# Fitting a nanobody to the side of a beta-propeller

A hydrophobic patch bordered by charges asks a binder to cover nonpolar surface without burying charged groups that have no partner. This site on a YNCE-like beta-propeller domain-containing protein from Pseudomonadota poses that problem, with leucine, valine and phenylalanine lying beside aspartates and arginines.

The target, possibly one domain of the full protein: MQVGFSPNGAEVYVSLRDENKLAVIDTKSRKVTSRIAVGAGPIQVHATPDKRLVLVANQGTEAVPGDTVSVIDAASRTVVKTIRTGPEAHGIAVDDQGRLAFVTNVHADSLSVVDLWTLDVLATVPVGDGPNGVTYSR

The starting nanobody: QVQLQESGGGLVQAGGSLRLSCKASGITVSDYLMTWYRQAPGKERELVALITELGRTYTVDSVKGRFTISRDNVQNTVYLEMNNLKPEDTAVYYCNARNRQSGPQYWGQGTQVTVSS

Predicted starting complex, target first:
């Protein structure tokens, strides 16, 4: 189970790994306001800084590793795209400008660079032993 | 019409340095996600580095610490400074511009970089 926060702190997003869903929780009422079907074995969740999108890495299971990221429109609470990145999609980082997302594909030792405006994968690149994060300059 | 013109490639010995330039016309480089890709013979095109509209830069691990992307908005040019070059950096290097909104991508013609051992 992983948690993400909306940029203004009004909502918490919780990956429900065994249900293949993302729960949306209103922080004031502490009530689940939505359960959104995503891919198999969701793990990391990340809201974009512009409040438009929530990204969920669908890690899958050991028997069937997942290879997608679900892209959720935060306002409508619907999945607007499922992006194929690579085997065992796991970590998500989003740049401070909300222009790019970086998704680790642990089984492939690779990183997918996603354009958050077009929702295209710009490249999937090899990384060192097990990608755990993204290095960038400010 | 939009044109991206790469220059600065050539033959260099291992350990050497080159600076590639991508001069743009028909677009303003600071309005685009600007990217350097490379393609070695028989291989797929791969990402090298990019610079976002607001100036954030990213480089892939294989060239981290050796290559630096930058932008000169007055000259409307994007650069790739390549240091400590290795034979595996041999490739045609391409400049690419992607609009923040929908629209066509633009590609340069490429510039050859050859690193001898």
């Amino acid at each position: 189970m992983q948690v993400g926060f909306s940029p203004n702190g009004a909502e918490v997003y919780v990956s429900l790994r065994d249900e293949n869903k993302l729960a949306v929780i209103d922080t004031k009422s502490r009530k689940v306001t939505s359960r959104i079907a995503v891919g198999a074995g969701p793990i990391q969740v990340h809201a974009t800084p512009d409040k438009r999108l929530v990204l969920v890495a669908n890690q899958g299971t050991e028997a069937v590793p997942g290879d997608t990221v679900s892209v959720i429109d935060a306002a409508s609470r619907t999945v607007v795209k499922t992006i194929r990145t690579g085997p065992e999609a796991h970590g998500i980082a989003v740049d401070d400008q909300g222009r790019l997302a970086f998704v680790t594909n642990v089984h492939a030792d690779s990183l997918s660079v996603v354009d958050l405006w077009t929702l295209d994968v710009l490249a999937t690149v090899p990384v060192g032993d097990g990608p755990n994060g993204v290095t960038y300059s400010r | 019409q939009v044109q991206l013109q790469e220059s600065g490639g050539g033959l260099v010995q291992a350990g050497g340095s080159l600076r590639l330039s991508c001069k743009a016309s028909g677009i303003t480089v600071s309005d685009y996600l600007m990217t350097w890709y490379r393609q070695a013979p028989g291989k797929e095109r791969e990402l090298v580095a990019l610079i976002t509209e607001l100036g954030r830069t990213y480089t892939v691990d294989s060239v981290k610490g050796r290559f630096t992307i930058s932008r000169d908005n007055v000259q409307n040019t994007v650069y790739l400074e390549m240091n400590n070059l290795k034979p595996e950096d041999t490739a045609v290097y391409y400049c690419n511009a992607r609009n923040r909104q929908s629209g066509p991508q633009y590609w340069g013609q490429g510039t050859q970089v050859t690193v001898s051992s």

Every structure and outcome here is computed by a model, and none is measured in an experiment. Numbering is sequential along each chain and follows no antibody scheme. All changes are in the binder, and each mutant is compared with the parent, the best design so far.

## Glu53→Ile, Tyr58→Gln, Arg100→Tyr

In CDR2, Glu53 forms a salt bridge with target Arg99 and Tyr58 rests on target Phe102, while Arg100 in CDR3 lies against target Trp117. What happens when all three change character?

The mutant is predicted to be strongly deleterious and has no reliable bound pose. Losing a charge pair and an aromatic contact could explain this, though the effects cannot be separated.

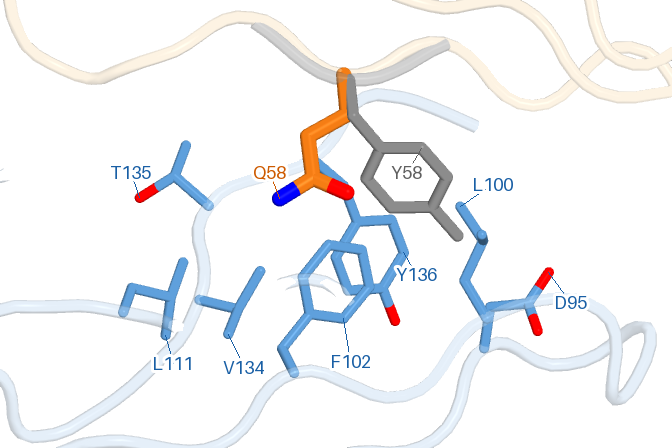
Tyr58→Gln laid onto the parent's pose, with the old side chain gray, the new one orange and target residues, including Phe102 and Tyr136, blue. The close-ups each come from a single predicted structure, whose polar contacts are dashed; the text counts only contacts that most of the models share.

## Asn99→Gly

Asn99 in CDR3 only grazes target Arg99. What does removing its side chain do?

The change is predicted to be beneficial, and this mutant becomes the parent. The backbones of binder Gly99 and Arg98 now hydrogen-bond to target Arg99, while binder Glu53 and the Leu54 backbone gain hydrogen bonds to target Gln97. Glycine's flexibility probably lets the loop settle into a better fit.

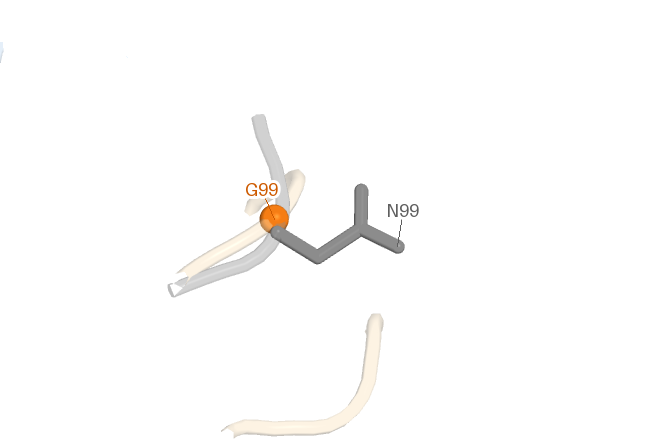
Asn99→Gly, with no target residue near enough to be drawn.

## Leu33→Phe, Glu53→Trp, Thr57→Glu

Leu33 in CDR1 touches target Arg99, Glu53 contacts target Gln97, Arg99 and Trp117, and Thr57 in CDR2 bonds backbone to backbone with target Ser137. How do two rings and an acid fare here?

Together they are predicted to be highly deleterious, leaving the binder's placement uncertain. The rings may crowd target Arg99 just as it loses a salt-bridge partner.

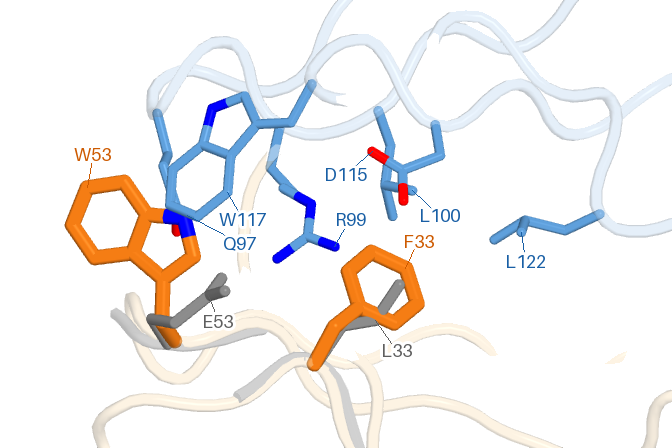
Leu33→Phe and Glu53→Trp on the parent's pose, near target Arg99 and Trp117.

## Leu33→Phe, Thr57→His, Gly99→Glu

Leu33 and the Gly99 backbone both meet target Arg99, and Thr57 bonds to target Ser137. What follows from enlarging all three?

The predicted effect is strongly deleterious, and no dependable complex emerges. Glutamate might seem a natural partner for the arginine, but it may cost the loop a shape that glycine allows. The other changes could matter as much.

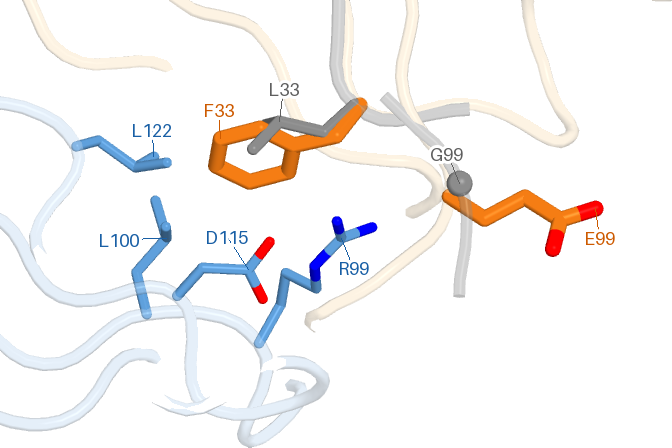
Leu33→Phe and Gly99→Glu on the parent's pose, beside target Arg99 and Leu122.

## Leu33→Asp, Thr52→Asp, Arg100→Ile

Leu33 meets target Arg99, and Arg100 meets target Trp117. Thr52 in CDR2 hydrogen-bonds to target Gln97 and sits against target Leu100. How does the site respond to two acids and an isoleucine?

This set is predicted to be severely deleterious, with no trustworthy pose. Carboxylates are costly to strip of water, and near target Leu100 a neighboring arginine may not repay that cost.

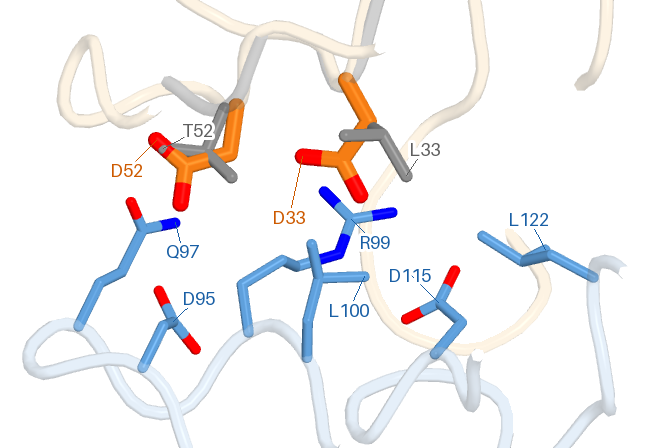
Leu33→Asp and Thr52→Asp on the parent's pose, with target Asp95, Arg99 and Leu100.

## Thr52→Asn

Thr52 touches both target Gln97 and target Leu100. What if it alone becomes an amide?

Even this small change is predicted to be strongly deleterious. Asn52 hydrogen-bonds to target Asp95 and Gln97 but no longer covers target Leu100, and the binder's Leu54 backbone loses its bond to target Gln97. Threonine's compact, partly nonpolar shape may matter more than an added hydrogen bond, though the contacts hardly explain so large an effect.

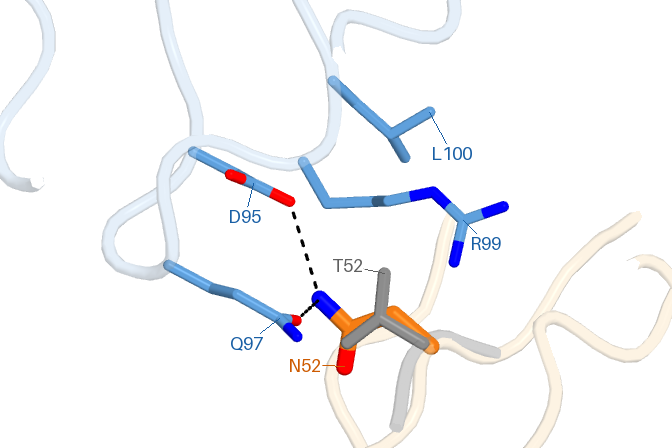
Thr52→Asn among target Asp95, Gln97, Arg99 and Leu100.

## Leu50→Phe, Glu53→Tyr, Arg56→Lys

In CDR2, Leu50 contacts target Leu100 and Glu53 pairs with target Arg99. Arg56 pairs with target Asp96 while lying against the like-charged target Arg138. What comes of two aromatics and a different cation?

A strongly deleterious result is predicted, without a convincing bound arrangement. Lysine keeps the charge, so added bulk at position 50 or the lost acid at 53 seems the likelier cause.

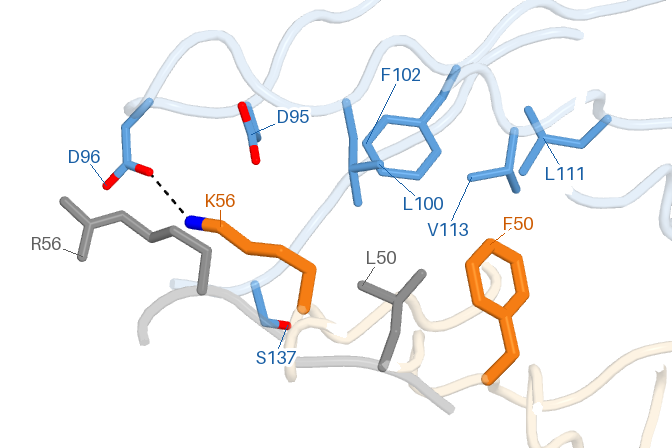
Arg56→Lys and Leu50→Phe, with target Asp96, Leu100 and Phe102.

## Leu33→Trp, Arg56→Phe, Gly99→Glu

Leu33 and Gly99 contact target Arg99, while Arg56 lies by target Asp96 and Arg138. What is the effect of two large rings and a glutamate?

The mutant is predicted to be highly deleterious and cannot be placed with confidence. Crowding around target Arg99 is plausible, but no single change is isolated.

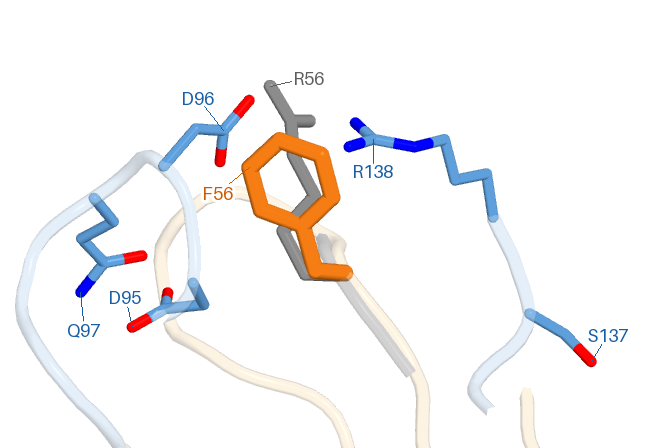
Arg56→Phe on the parent's pose, near target Asp96 and Arg138.

## Leu54→Lys, Arg98→Ile, Arg100→Pro

Leu54 in CDR2 contacts target Gln97, and Arg100 touches target Trp117. Arg98 in CDR3 forms salt bridges with target Asp115 and Asp120, hydrogen-bonds to target Thr118 and lies along target Leu122. What does replacing them do?

It is predicted to be severely deleterious, and the pose becomes unreliable. Isoleucine cannot reproduce the polar network of the Arg98 side chain, a likely cause, although proline may also distort the loop.

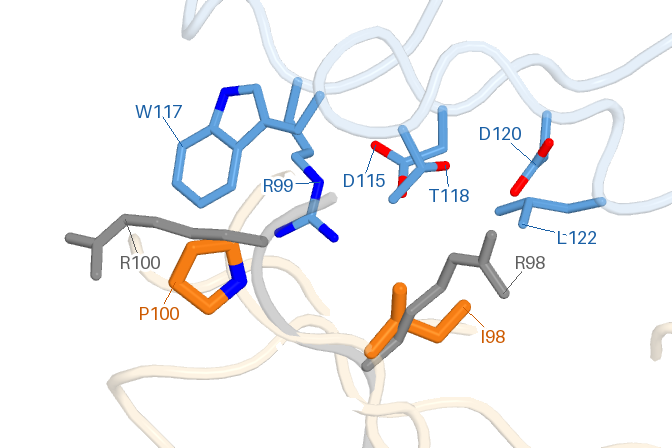
Arg98→Ile and Arg100→Pro, with target Asp115, Trp117 and Asp120.

## Leu33→Trp, Leu50→Ile, Arg98→Lys

Leu33 touches target Arg99, Leu50 touches target Leu100, and Arg98 bridges target Asp115 and Asp120. What if shapes change while charges stay the same?

The combination is predicted to be strongly deleterious, with no credible pose. Tryptophan may be too large, and lysine may fail to span both aspartates as arginine's broad guanidinium group does.

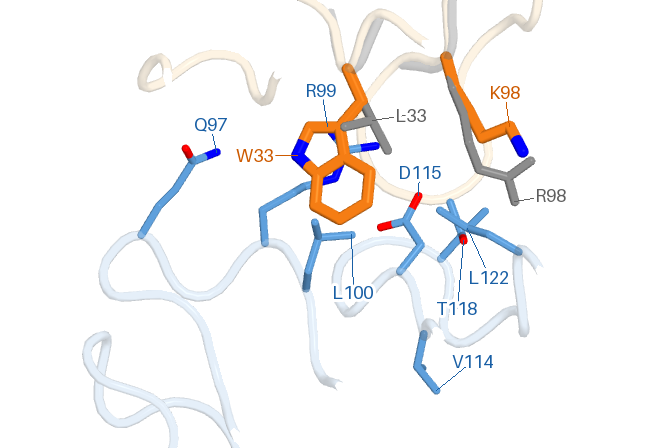
Arg98→Lys and Leu33→Trp on the parent's pose, near target Arg99, Asp115 and Leu122.

## Arg56→Thr, Thr57→Ile, Tyr58→Phe

Arg56 sits by target Asp96 and Arg138, Thr57 bonds to target Ser137, and Tyr58 lies against target Phe102 and Tyr136. How does a less polar stretch of CDR2 fare?

These changes are predicted to be beneficial, and all three pass into the new parent. Thr56 rests on target Tyr136, Ile57 keeps the backbone bond, and Phe58 contacts target Phe102, Leu111 and Val113. Without its hydroxyl, the ring probably suits this hydrophobic patch better, and relief from repulsion by target Arg138 may offset the lost salt bridge. The credit belongs to the set.

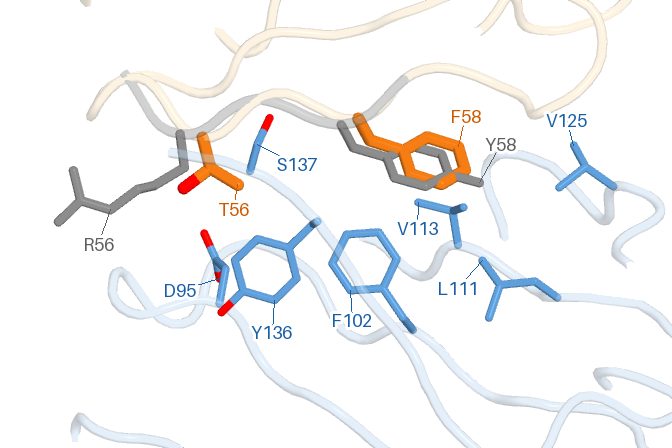
Tyr58→Phe and Arg56→Thr, with target Phe102, Leu111, Val113 and Tyr136.

## Leu50→Ile, Leu54→Gly, Gln101→Pro

Leu50 meets target Leu100, Leu54 touches and hydrogen-bonds to target Gln97, and Gln101 in CDR3 lies on target Trp117. What do an isomer, a glycine and a proline bring?

The prediction is beneficial, making this mutant the parent. Ile50 and Pro101 keep their predecessors' partners, binder Leu33 gains contact with target Leu100 and Leu122, and binder Glu53 settles against target Arg99. Hydrogen bonds to target Gln97 disappear from binder positions 52, 53 and 54. Better packing seems to outweigh them, though which change produces it is unclear.

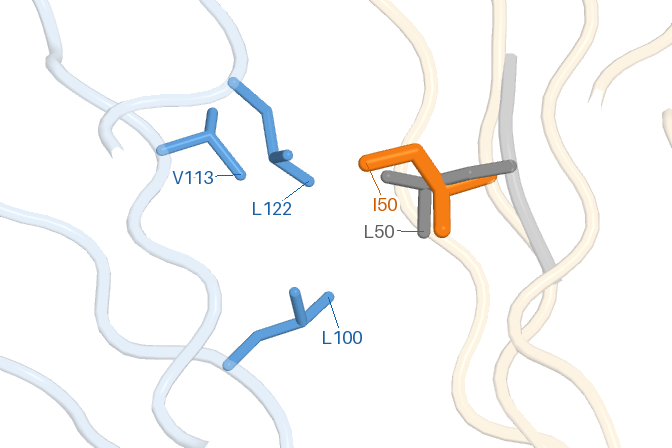
Leu50→Ile beside target Leu100, Val113 and Leu122.

## Glu53→Val, Gly99→Glu, Pro101→Val

Glu53 pairs with target Arg99 and, like Pro101, touches target Trp117, while Gly99 now only brushes those two target residues. What if the acid moves to position 99 and valines fill the other two?

This is predicted to be highly deleterious, with no well-defined pose. The new glutamate probably cannot replace the original salt bridge and may strain CDR3.

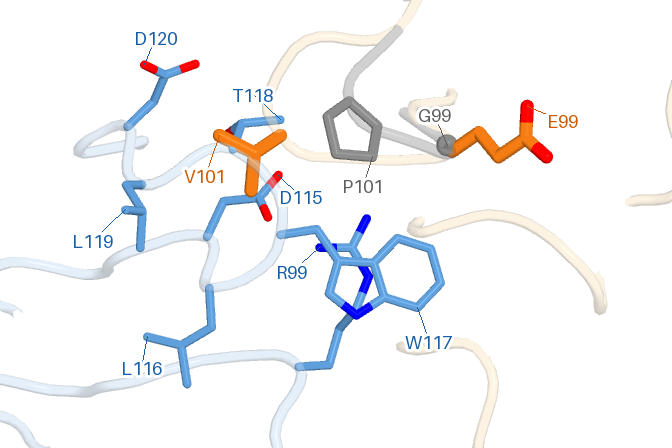
Pro101→Val and Gly99→Glu on the parent's pose, near target Arg99, Asp115 and Trp117.

## Arg100→Leu

In this parent, Arg100 makes only glancing contact with target Trp117. Does trading its charge for a hydrophobic side chain matter?

The change is predicted to be neutral, and the parent is kept. Leucine also just skims target Trp117, suggesting that this side chain contributes little to the interface.

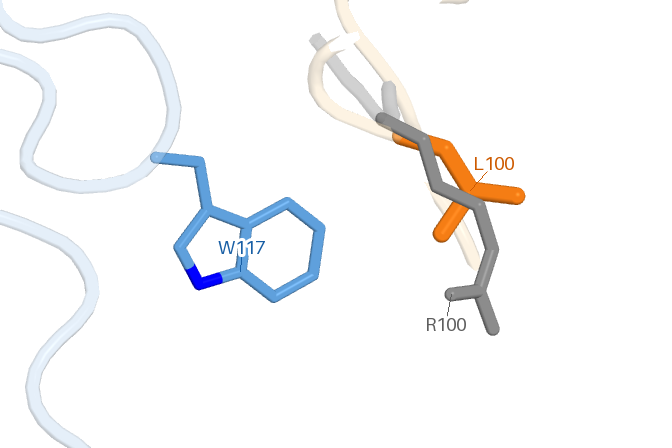
Arg100→Leu next to target Trp117.

## Leu33→Gln, Ile50→Asp, Phe58→Thr

Leu33 contacts target Arg99, Leu100 and Leu122, Ile50 meets target Leu100, and Phe58 covers target Phe102, Leu111 and Val113. What happens when all three turn polar?

The outcome is predicted to be severely deleterious, and no reliable pose remains. Polar groups probably give up water here without finding partners on the nonpolar strands.

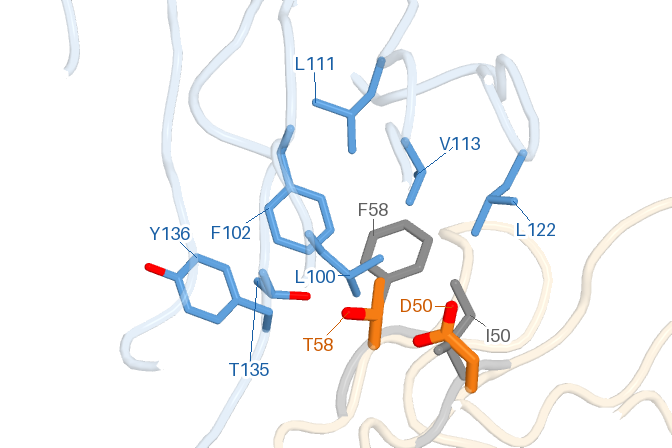
Phe58→Thr and Ile50→Asp on the parent's pose, with target Leu100, Phe102, Leu111 and Val113.

## What this target wants from a binder

The best design carries Leu50→Ile, Leu54→Gly, Arg56→Thr, Thr57→Ile, Tyr58→Phe, Asn99→Gly and Gln101→Pro. Together they are predicted to be strongly beneficial relative to the start, with a confidently modelled interface.

Its sequence: QVQLQESGGGLVQAGGSLRLSCKASGITVSDYLMTWYRQAPGKERELVAIITEGGTIFTVDSVKGRFTISRDNVQNTVYLEMNNLKPEDTAVYYCNARGRPSGPQYWGQGTQVTVSS

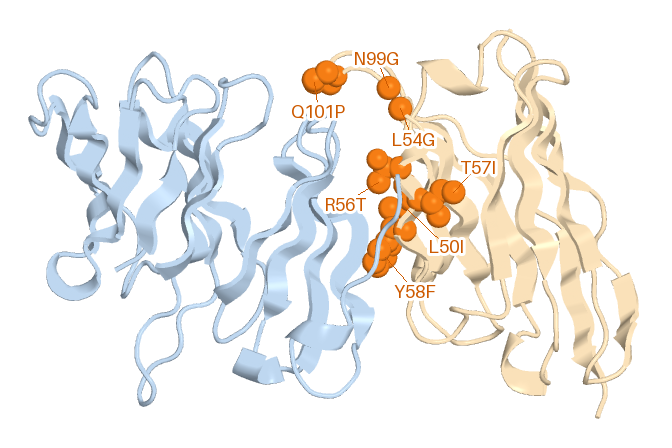
The whole final complex, with the target pale blue, the binder pale orange and side chains that differ from the start as orange spheres.

The predictions favor a hydrophobic center, with binder Leu33, Ile50 and Phe58 covering target Leu100, Phe102, Leu111, Val113 and Leu122. Around it they favor matched charges: binder Arg98 against target Asp115 and Asp120, and binder Glu53 against target Arg99. Binder position 57 contributes a backbone bond to target Ser137, and Pro101 covers target Trp117.

Single changes in the binder support threonine at 52 and glycine at 99 over asparagine, and show that position 100 accepts arginine or leucine. The remaining advice rests on combined changes and is less certain. The predictions favor avoiding aromatic bulk at 33, polar replacements in the hydrophobic center, glutamate at 99, and the loss of Glu53 or Arg98.